# Substitutions in a minibinder against a Tsi6 domain protein

The target was a Tsi6 domain-containing protein from Polyangiaceae.

Target sequence: MARPLIASREEFFRMLAETSAELDDLVKREPTHPCWRGIQEQLRAMTFWSAQGDPTPEQQGRINIGLIVVRELEPAETPELADLNSRLHLLNYAWRYWPPGK

Starting binder: EEFNEEDKKKIEKRMKRMLKELKEYYKDLEKDELAYFFYIRADALSAKLSEKDAKFISNLEKKLFEEEFE

Predicted structure:
């Protein structure tokens, strides 16, 4: 079974909104976690910038969520975290190589 | 700075572990899907690195995937 990819801007915005809400909840539940607030801030930045149009190269360069995930959050301890990590990776990749679905 | 030989060994060990974990966690993925998930993680790991070090990771990703499935 194929895993989901981000194949359009609409899928990116949907996944970004859902994942950002999940990060907001994680920051509330684990406010001292070393990674959640930083990831939350980057997801919010992507939301803000993508609402204004396509990201600029400078805005693309300010996002390093994928690096945070591979260095600090993998291997995942639970299936739920593994799923979150995969969505974070997909969002990071789509942002680096904008637009999605080409 | 650029990767020394000790850095390269540590990176190879990390990437081997990463591939093993992807296989275990996503055991019902097809080979091409697993290759994609491994590629995007290797790409993420190379972020903010020099061109030379990013190329090392890219070459290592291809080598390790081939060894695992060849």
């Amino acid at each position: 079974m194929a895993r989901p990819l981000i194949a359009s801007r609409e899928e990116f915005f949907r996944m970004l909104a859902e994942t950002s809400a999940e990060l907001d909840d994680l920051v509330k539940r684990e406010p001292t976690h070393p990674c959640w607030r930083g990831i939350q801030e980057q997801l919010r930045a992507m939301t803000f910038w993508s609402a204004q149009g396509d990201p600029t190269p400078e805005q693309q360069g300010r996002i390093n969520i994928g690096l945070i995930v591979v260095r600090e959050l993998e291997p995942a301890e639970t299936p739920e975290l593994a799923d979150l990590n995969s969505r974070l990776h997909l969002l990071n990749y789509a942002w680096r190589y904008w637009p999605p679905g080409k | 700075e650029e990767f020394n030989e000790e850095d390269k060994k540590k990176i190879e060990k990390r990437m081997k572990r990463m591939l093993k974990e992807l296989k275990e966690y996503y055991k019902d993925l097809e080979k091409d899907e697993l290759a994609y998930f491994f590629y995007i993680r290797a790409d993420a790991l190379s972020a903010k690195l020099s061109e030379k070090d990013a190329k090392f990771i890219s070459n290592l990703e291809k080598k390790l995937f081939e060894e695992e499935f060849e």

All structures and binding effects here were predicted by computer, not measured.

1. With A47G, the binder's predicted affinity fell sharply. Ala47, in the binder's second helix, had only grazed the target's Leu67 and Arg96, yet the glycine variant could not be placed reliably on the target. Such light contacts hardly explain the loss, but glycine frees the backbone and may have loosened the helix.

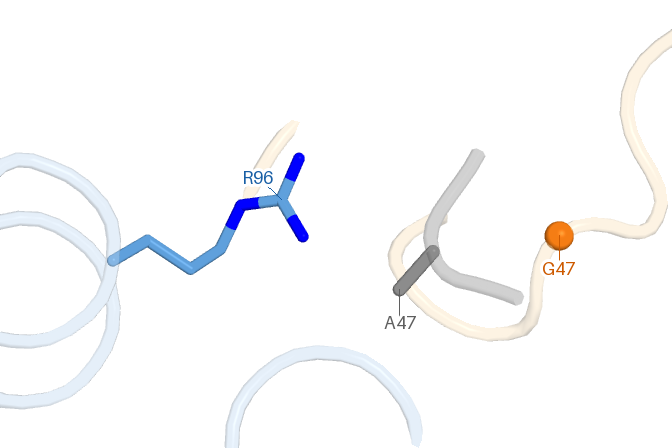
A47G near target Arg96, overlaid on the earlier pose, with the old side chain gray, the new one orange and the target's residues blue. Only one of the repeated predictions is pictured each time, with dashes for its possible hydrogen bonds; the text follows the consensus of the predictions, so the two can differ.

2. In the predictions, Y26H+R41K appeared to boost binding. In the binder's loop, His26 kept the tyrosine's hydrogen bond to target Ser86 but lost the one to the Ala82 backbone. In the second helix, Lys41 kept the arginine's salt bridge to target Glu74 and its packing on His89, while giving up Val70 and Ser86. These reduced contacts do not explain the gain. The pair became the running best.

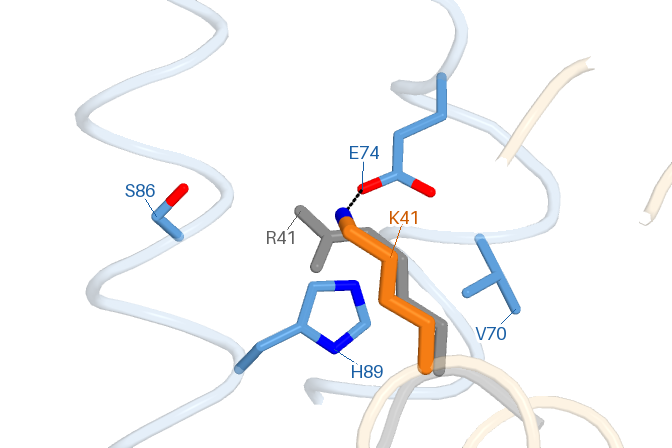
R41K with target Val70, Glu74, Ser86 and His89.

3. The E33D+F37P variant was expected to bind far more weakly than the running best. Binder Glu33 had rested against target Pro4, and Phe37 against Ser86 and Leu90. After the change, no trustworthy pose emerged. Proline removes the aromatic ring and tends to break a helix, making it the likelier cause, though neither substitution was tried alone.

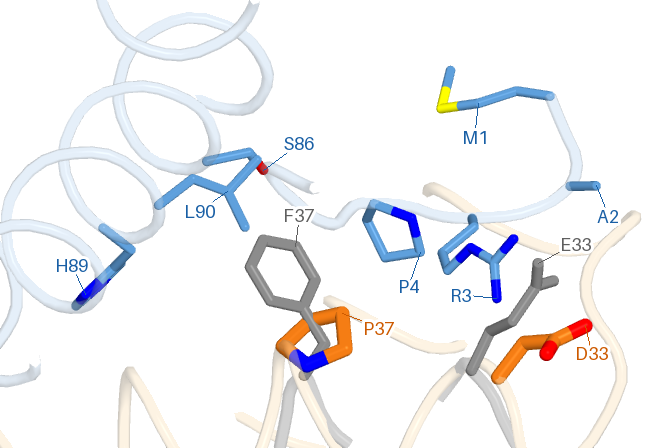
F37P and E33D overlaid on the earlier pose, with target Pro4, Ser86, His89 and Leu90.

4. After R14K, the binder showed a predicted gain in affinity. Arg14, in its first helix, had hydrogen-bonded to the backbone of target Val70. Lysine kept that bond and also packed against the valine, so the slimmer side chain may have fitted more closely while still offering a charged donor. Lys14 was carried forward.

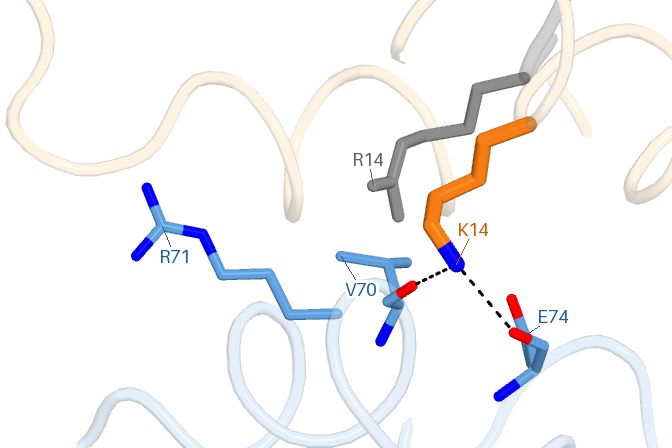
R14K with target Val70, Arg71 and Glu74.

5. With the running best as the baseline, K41Q lowered the computed affinity. Binder Lys41 had paired with target Glu74 and leaned on His89. Glutamine held no lasting contact, and the binder took up a different pose. A neutral amide cannot form a salt bridge, which suggests that the positive charge had helped to position the binder.

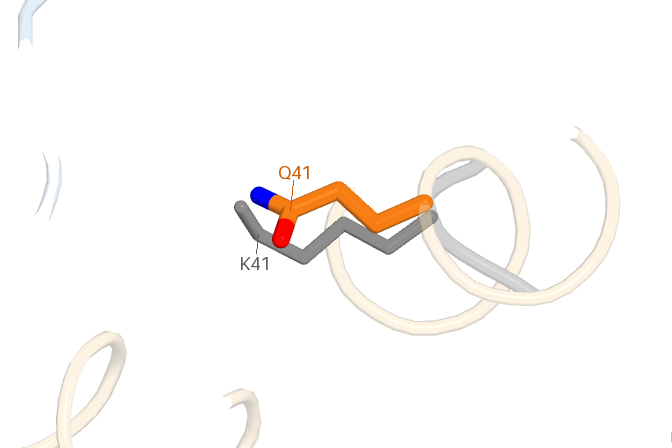
K41Q, with the old binder overlaid on the new pose and no target residue near enough to draw.

6. With D32E+K41F, modelled affinity dropped steeply. Binder Asp32 had made no stable contact, whereas Lys41 had supplied the salt bridge to target Glu74. The variant found no convincing placement. Putting a bulky, uncharged ring beside that carboxylate probably did the damage, in line with the glutamine result, although a contribution from D32E cannot be excluded.

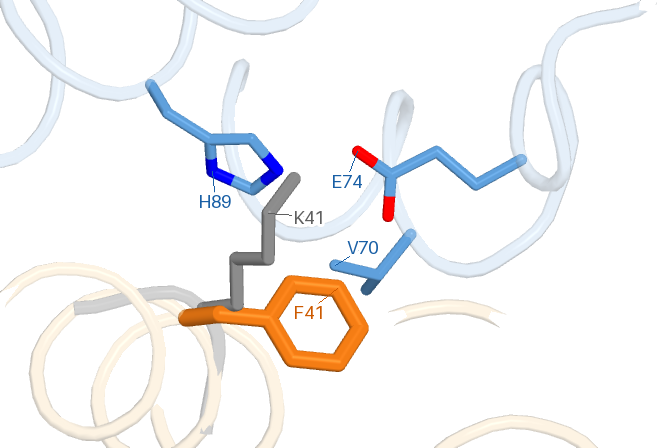
K41F overlaid on the earlier pose, with target Val70, Glu74 and His89.

7. D32Y+K48Y appeared to be neutral for predicted binding. Binder position 32 stayed out of regular contact with either side chain. In the loop after the second helix, Tyr48 packed on target Asn64, where the lysine had had no consistent partner. Binder Arg17 and Glu33 also picked up target Pro75 and Pro4, respectively. These additions may have been too peripheral to matter, and the running best was unchanged.

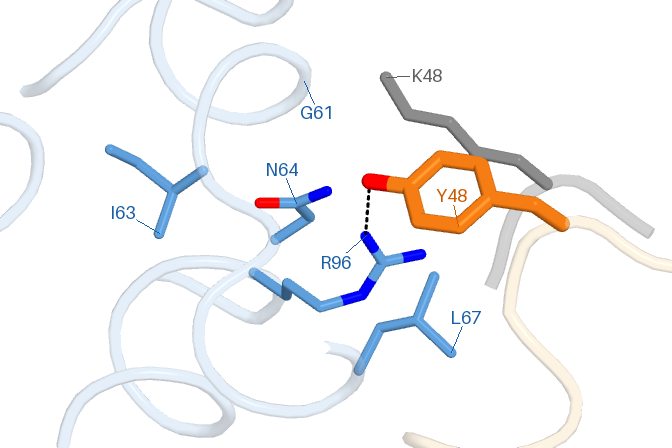
K48Y with target Gly61, Ile63, Asn64, Leu67 and Arg96.

8. The K41R variant was expected to bind more strongly than the running best. Like lysine, the restored arginine reached target Glu74 and His89, but it also packed on Val70 and Glu74 and hydrogen-bonded to Ser86. Its broad guanidinium group seems suited to serving several neighbours at once. Elsewhere, binder Arg17 met target Pro75, Tyr25 bonded to the Glu77 backbone, and Ile40 reached Leu90. Arg41 was kept, and its advantage suggests that Y26H had driven the gain in variant 2.

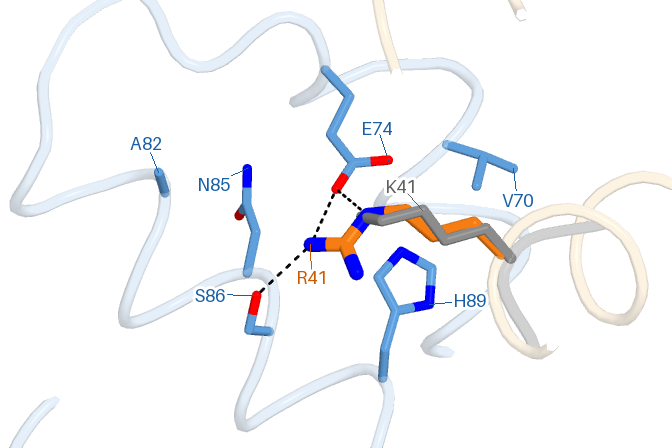
K41R with target Val70, Glu74, Ser86 and His89.

9. After Y25T, the binder showed a loss in predicted affinity. Tyr25, in its first helix, had covered target Thr78, Pro79 and Ala82 and hydrogen-bonded to the Glu77 backbone. Threonine touched only Ala82, and binder Phe37 also lost contact with target Ser86. The short, branched side chain apparently could not span this stretch of loop and helix.

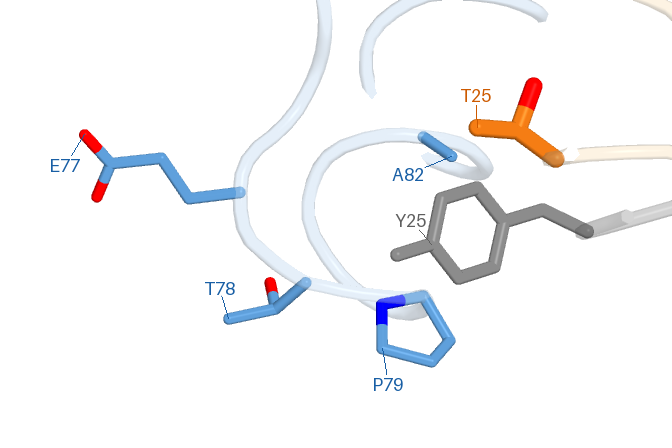
Y25T with target Glu77, Thr78, Pro79 and Ala82.

10. Against the running best, E21S+Y25F raised the computed affinity substantially. In the binder's first helix, Ser21 kept the glutamate's packing on target Pro75 and its hydrogen bond to the Ala76 backbone, though it no longer packed on Ala76. Phe25 traded the tyrosine's bond to Glu77 for packing against that residue, and still covered Thr78, Pro79 and Ala82. Binder Met18 gained contacts with target Val70 and Glu74. A small, neutral residue at 21 may have let the helix settle against a loop carrying the acidic Glu74 and Glu77. Both substitutions entered the running best.

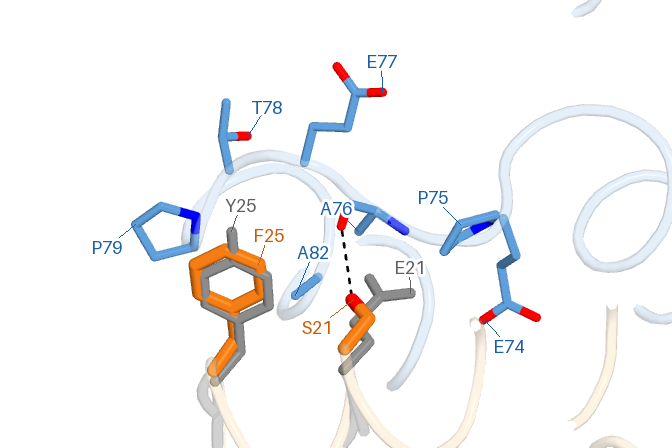
Y25F and E21S with the target stretch from Glu74 to Pro79, and Ala82.

11. With I40Q+A47V, predicted affinity stayed about where it was. Binder Ile40 had packed on target His89, Leu90 and Tyr93, while the polar glutamine retained only Tyr93. Valine at 47 just brushed target Arg96, as alanine had. Both positions seem to allow some latitude, unless opposing effects cancelled. The pair was not kept.

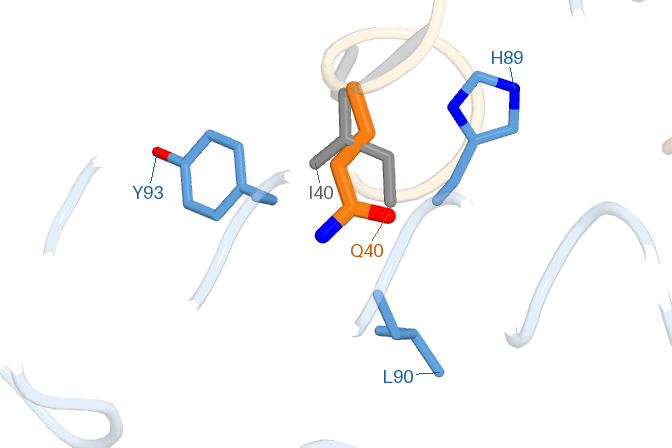
I40Q with target His89, Leu90 and Tyr93.

12. In the predictions, F25Y+R41P appeared to compromise binding severely. Binder Phe25 had lain across target Glu77 to Pro79 and Ala82, and Arg41 had tied together Val70, Glu74, Ser86 and His89. The variant yielded no dependable pose. Proline offers neither arginine's charge nor its reach, and it probably distorted the second helix as well.

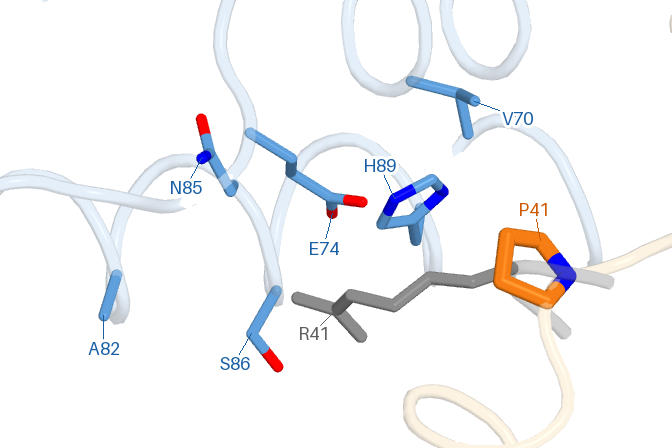
R41P with target Val70, Glu74, Ser86 and His89.

13. The F25Y variant was expected to bind on par with the running best. Tyrosine packed on the same target residues as phenylalanine and regained the hydrogen bond to the Glu77 backbone, so its hydroxyl appeared to add little. This single change points to R41P as the cause of the loss in variant 12, and to E21S as the main source of the gain in variant 10. Phe25 stayed.

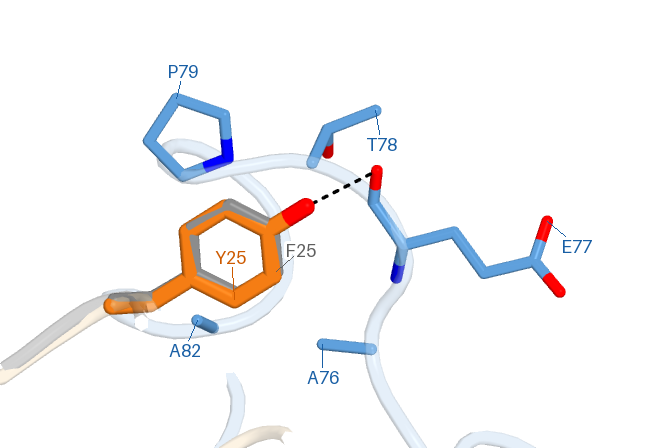
F25Y with target Glu77, Thr78, Pro79 and Ala82.

14. After F25A, the binder showed a loss in modelled affinity. The ring's contacts with target Glu77, Thr78, Pro79 and Ala82 shrank to a faint touch on Ala82, and binder Arg41 slipped off target Val70. Together with the threonine and tyrosine results, this suggests that position 25 needed a broad surface, which either aromatic ring could supply.

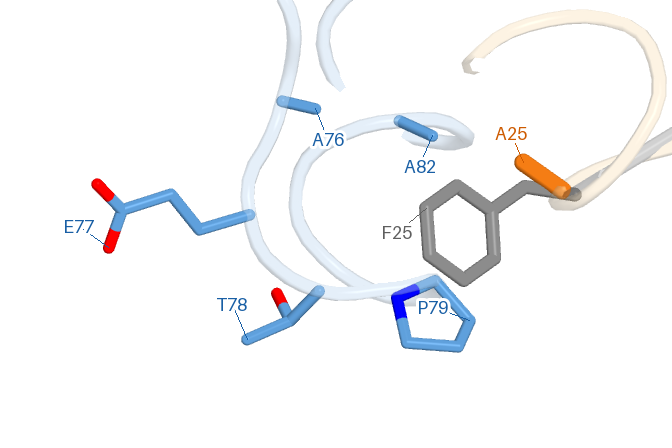
F25A with target Glu77, Thr78, Pro79 and Ala82.

15. Relative to the running best, K14E+S21K greatly lowered predicted affinity. Binder Lys14 had hydrogen-bonded to the backbones of target Val70 and Glu74, and Ser21 had engaged Pro75 and Ala76. The pose changed, and neither new residue held a contact. Glutamate cannot donate hydrogen bonds to backbone carbonyls, and lysine may have been too long for the serine's place, but their effects could not be separated.

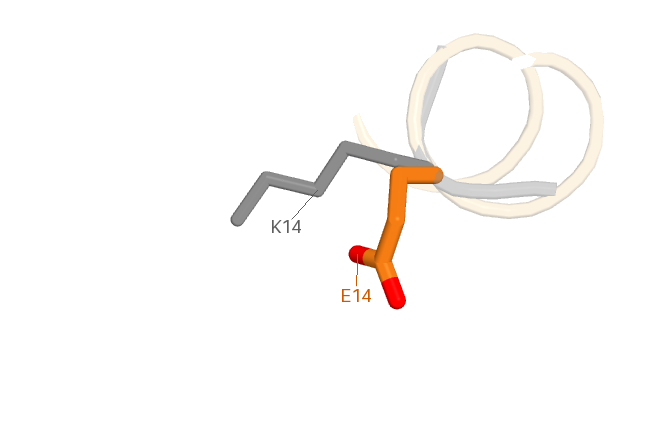
K14E, with the old binder overlaid on the new pose and no target residue within drawing range.

16. With M18D+E30S, computed affinity remained about level. Binder Met18 had packed on target Val70 and Glu74, whereas aspartate kept only Glu74, bringing like charges close together. Binder Lys14 gained packing on Val70 as Arg41 lost it, and loop position 30 had no regular partner before or after. The contacts do not explain why the charge pairing was tolerated. The running best stood.

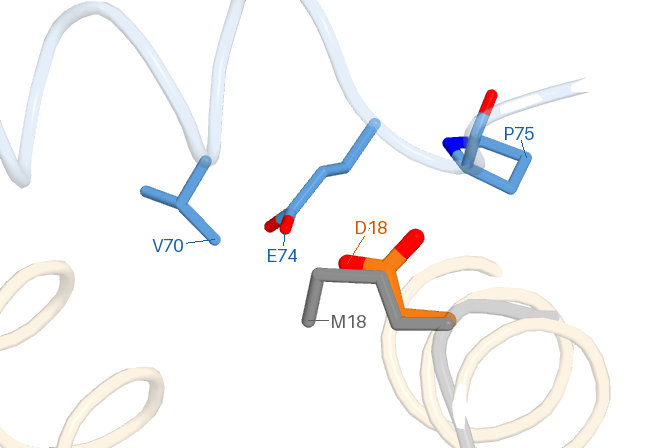
M18D with target Val70, Glu74 and Pro75.

The best design overall was variant 10, carrying R14K+E21S+Y25F+Y26H, with Arg41 restored. It had a confidently modelled interface and was predicted to bind far better than the starting binder.

Final binder: EEFNEEDKKKIEKKMKRMLKSLKEFHKDLEKDELAYFFYIRADALSAKLSEKDAKFISNLEKKLFEEEFE

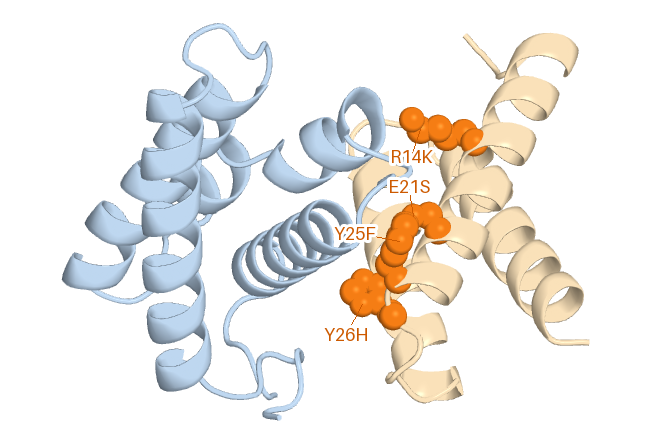
The whole final complex, with the target pale blue, the binder pale orange and the side chains that differ from the start as orange spheres.

For this target, the predictions favored a positive charge at binder position 41, preferably arginine, bridging to Glu74 while touching Val70, Ser86 and His89. Along the binder's first helix, they favored lysine at 14 to bond with the target backbone at Val70 and Glu74, a small serine at 21 against Pro75 and Ala76, and phenylalanine or tyrosine at 25 over Glu77 to Pro79 and Ala82. Histidine at 26, bonding to target Ser86, probably helped too.

The binder's second helix supplied much of the remaining interface. Phe37 and Ile40 packed around target Leu90, Tyr36 and Tyr39 lay on Tyr93, Asp43 paired with Arg96 and Tyr97, and Ala44 and Leu45 met Gly66 and Val70. Most of these were never varied, so their preferences remain open.

The predictions argued against uncharged residues at binder position 41, small side chains at 25, glycine at 47, proline within the second helix, and glutamate at 14 combined with lysine at 21. Extra contact at 48 came with no predicted benefit.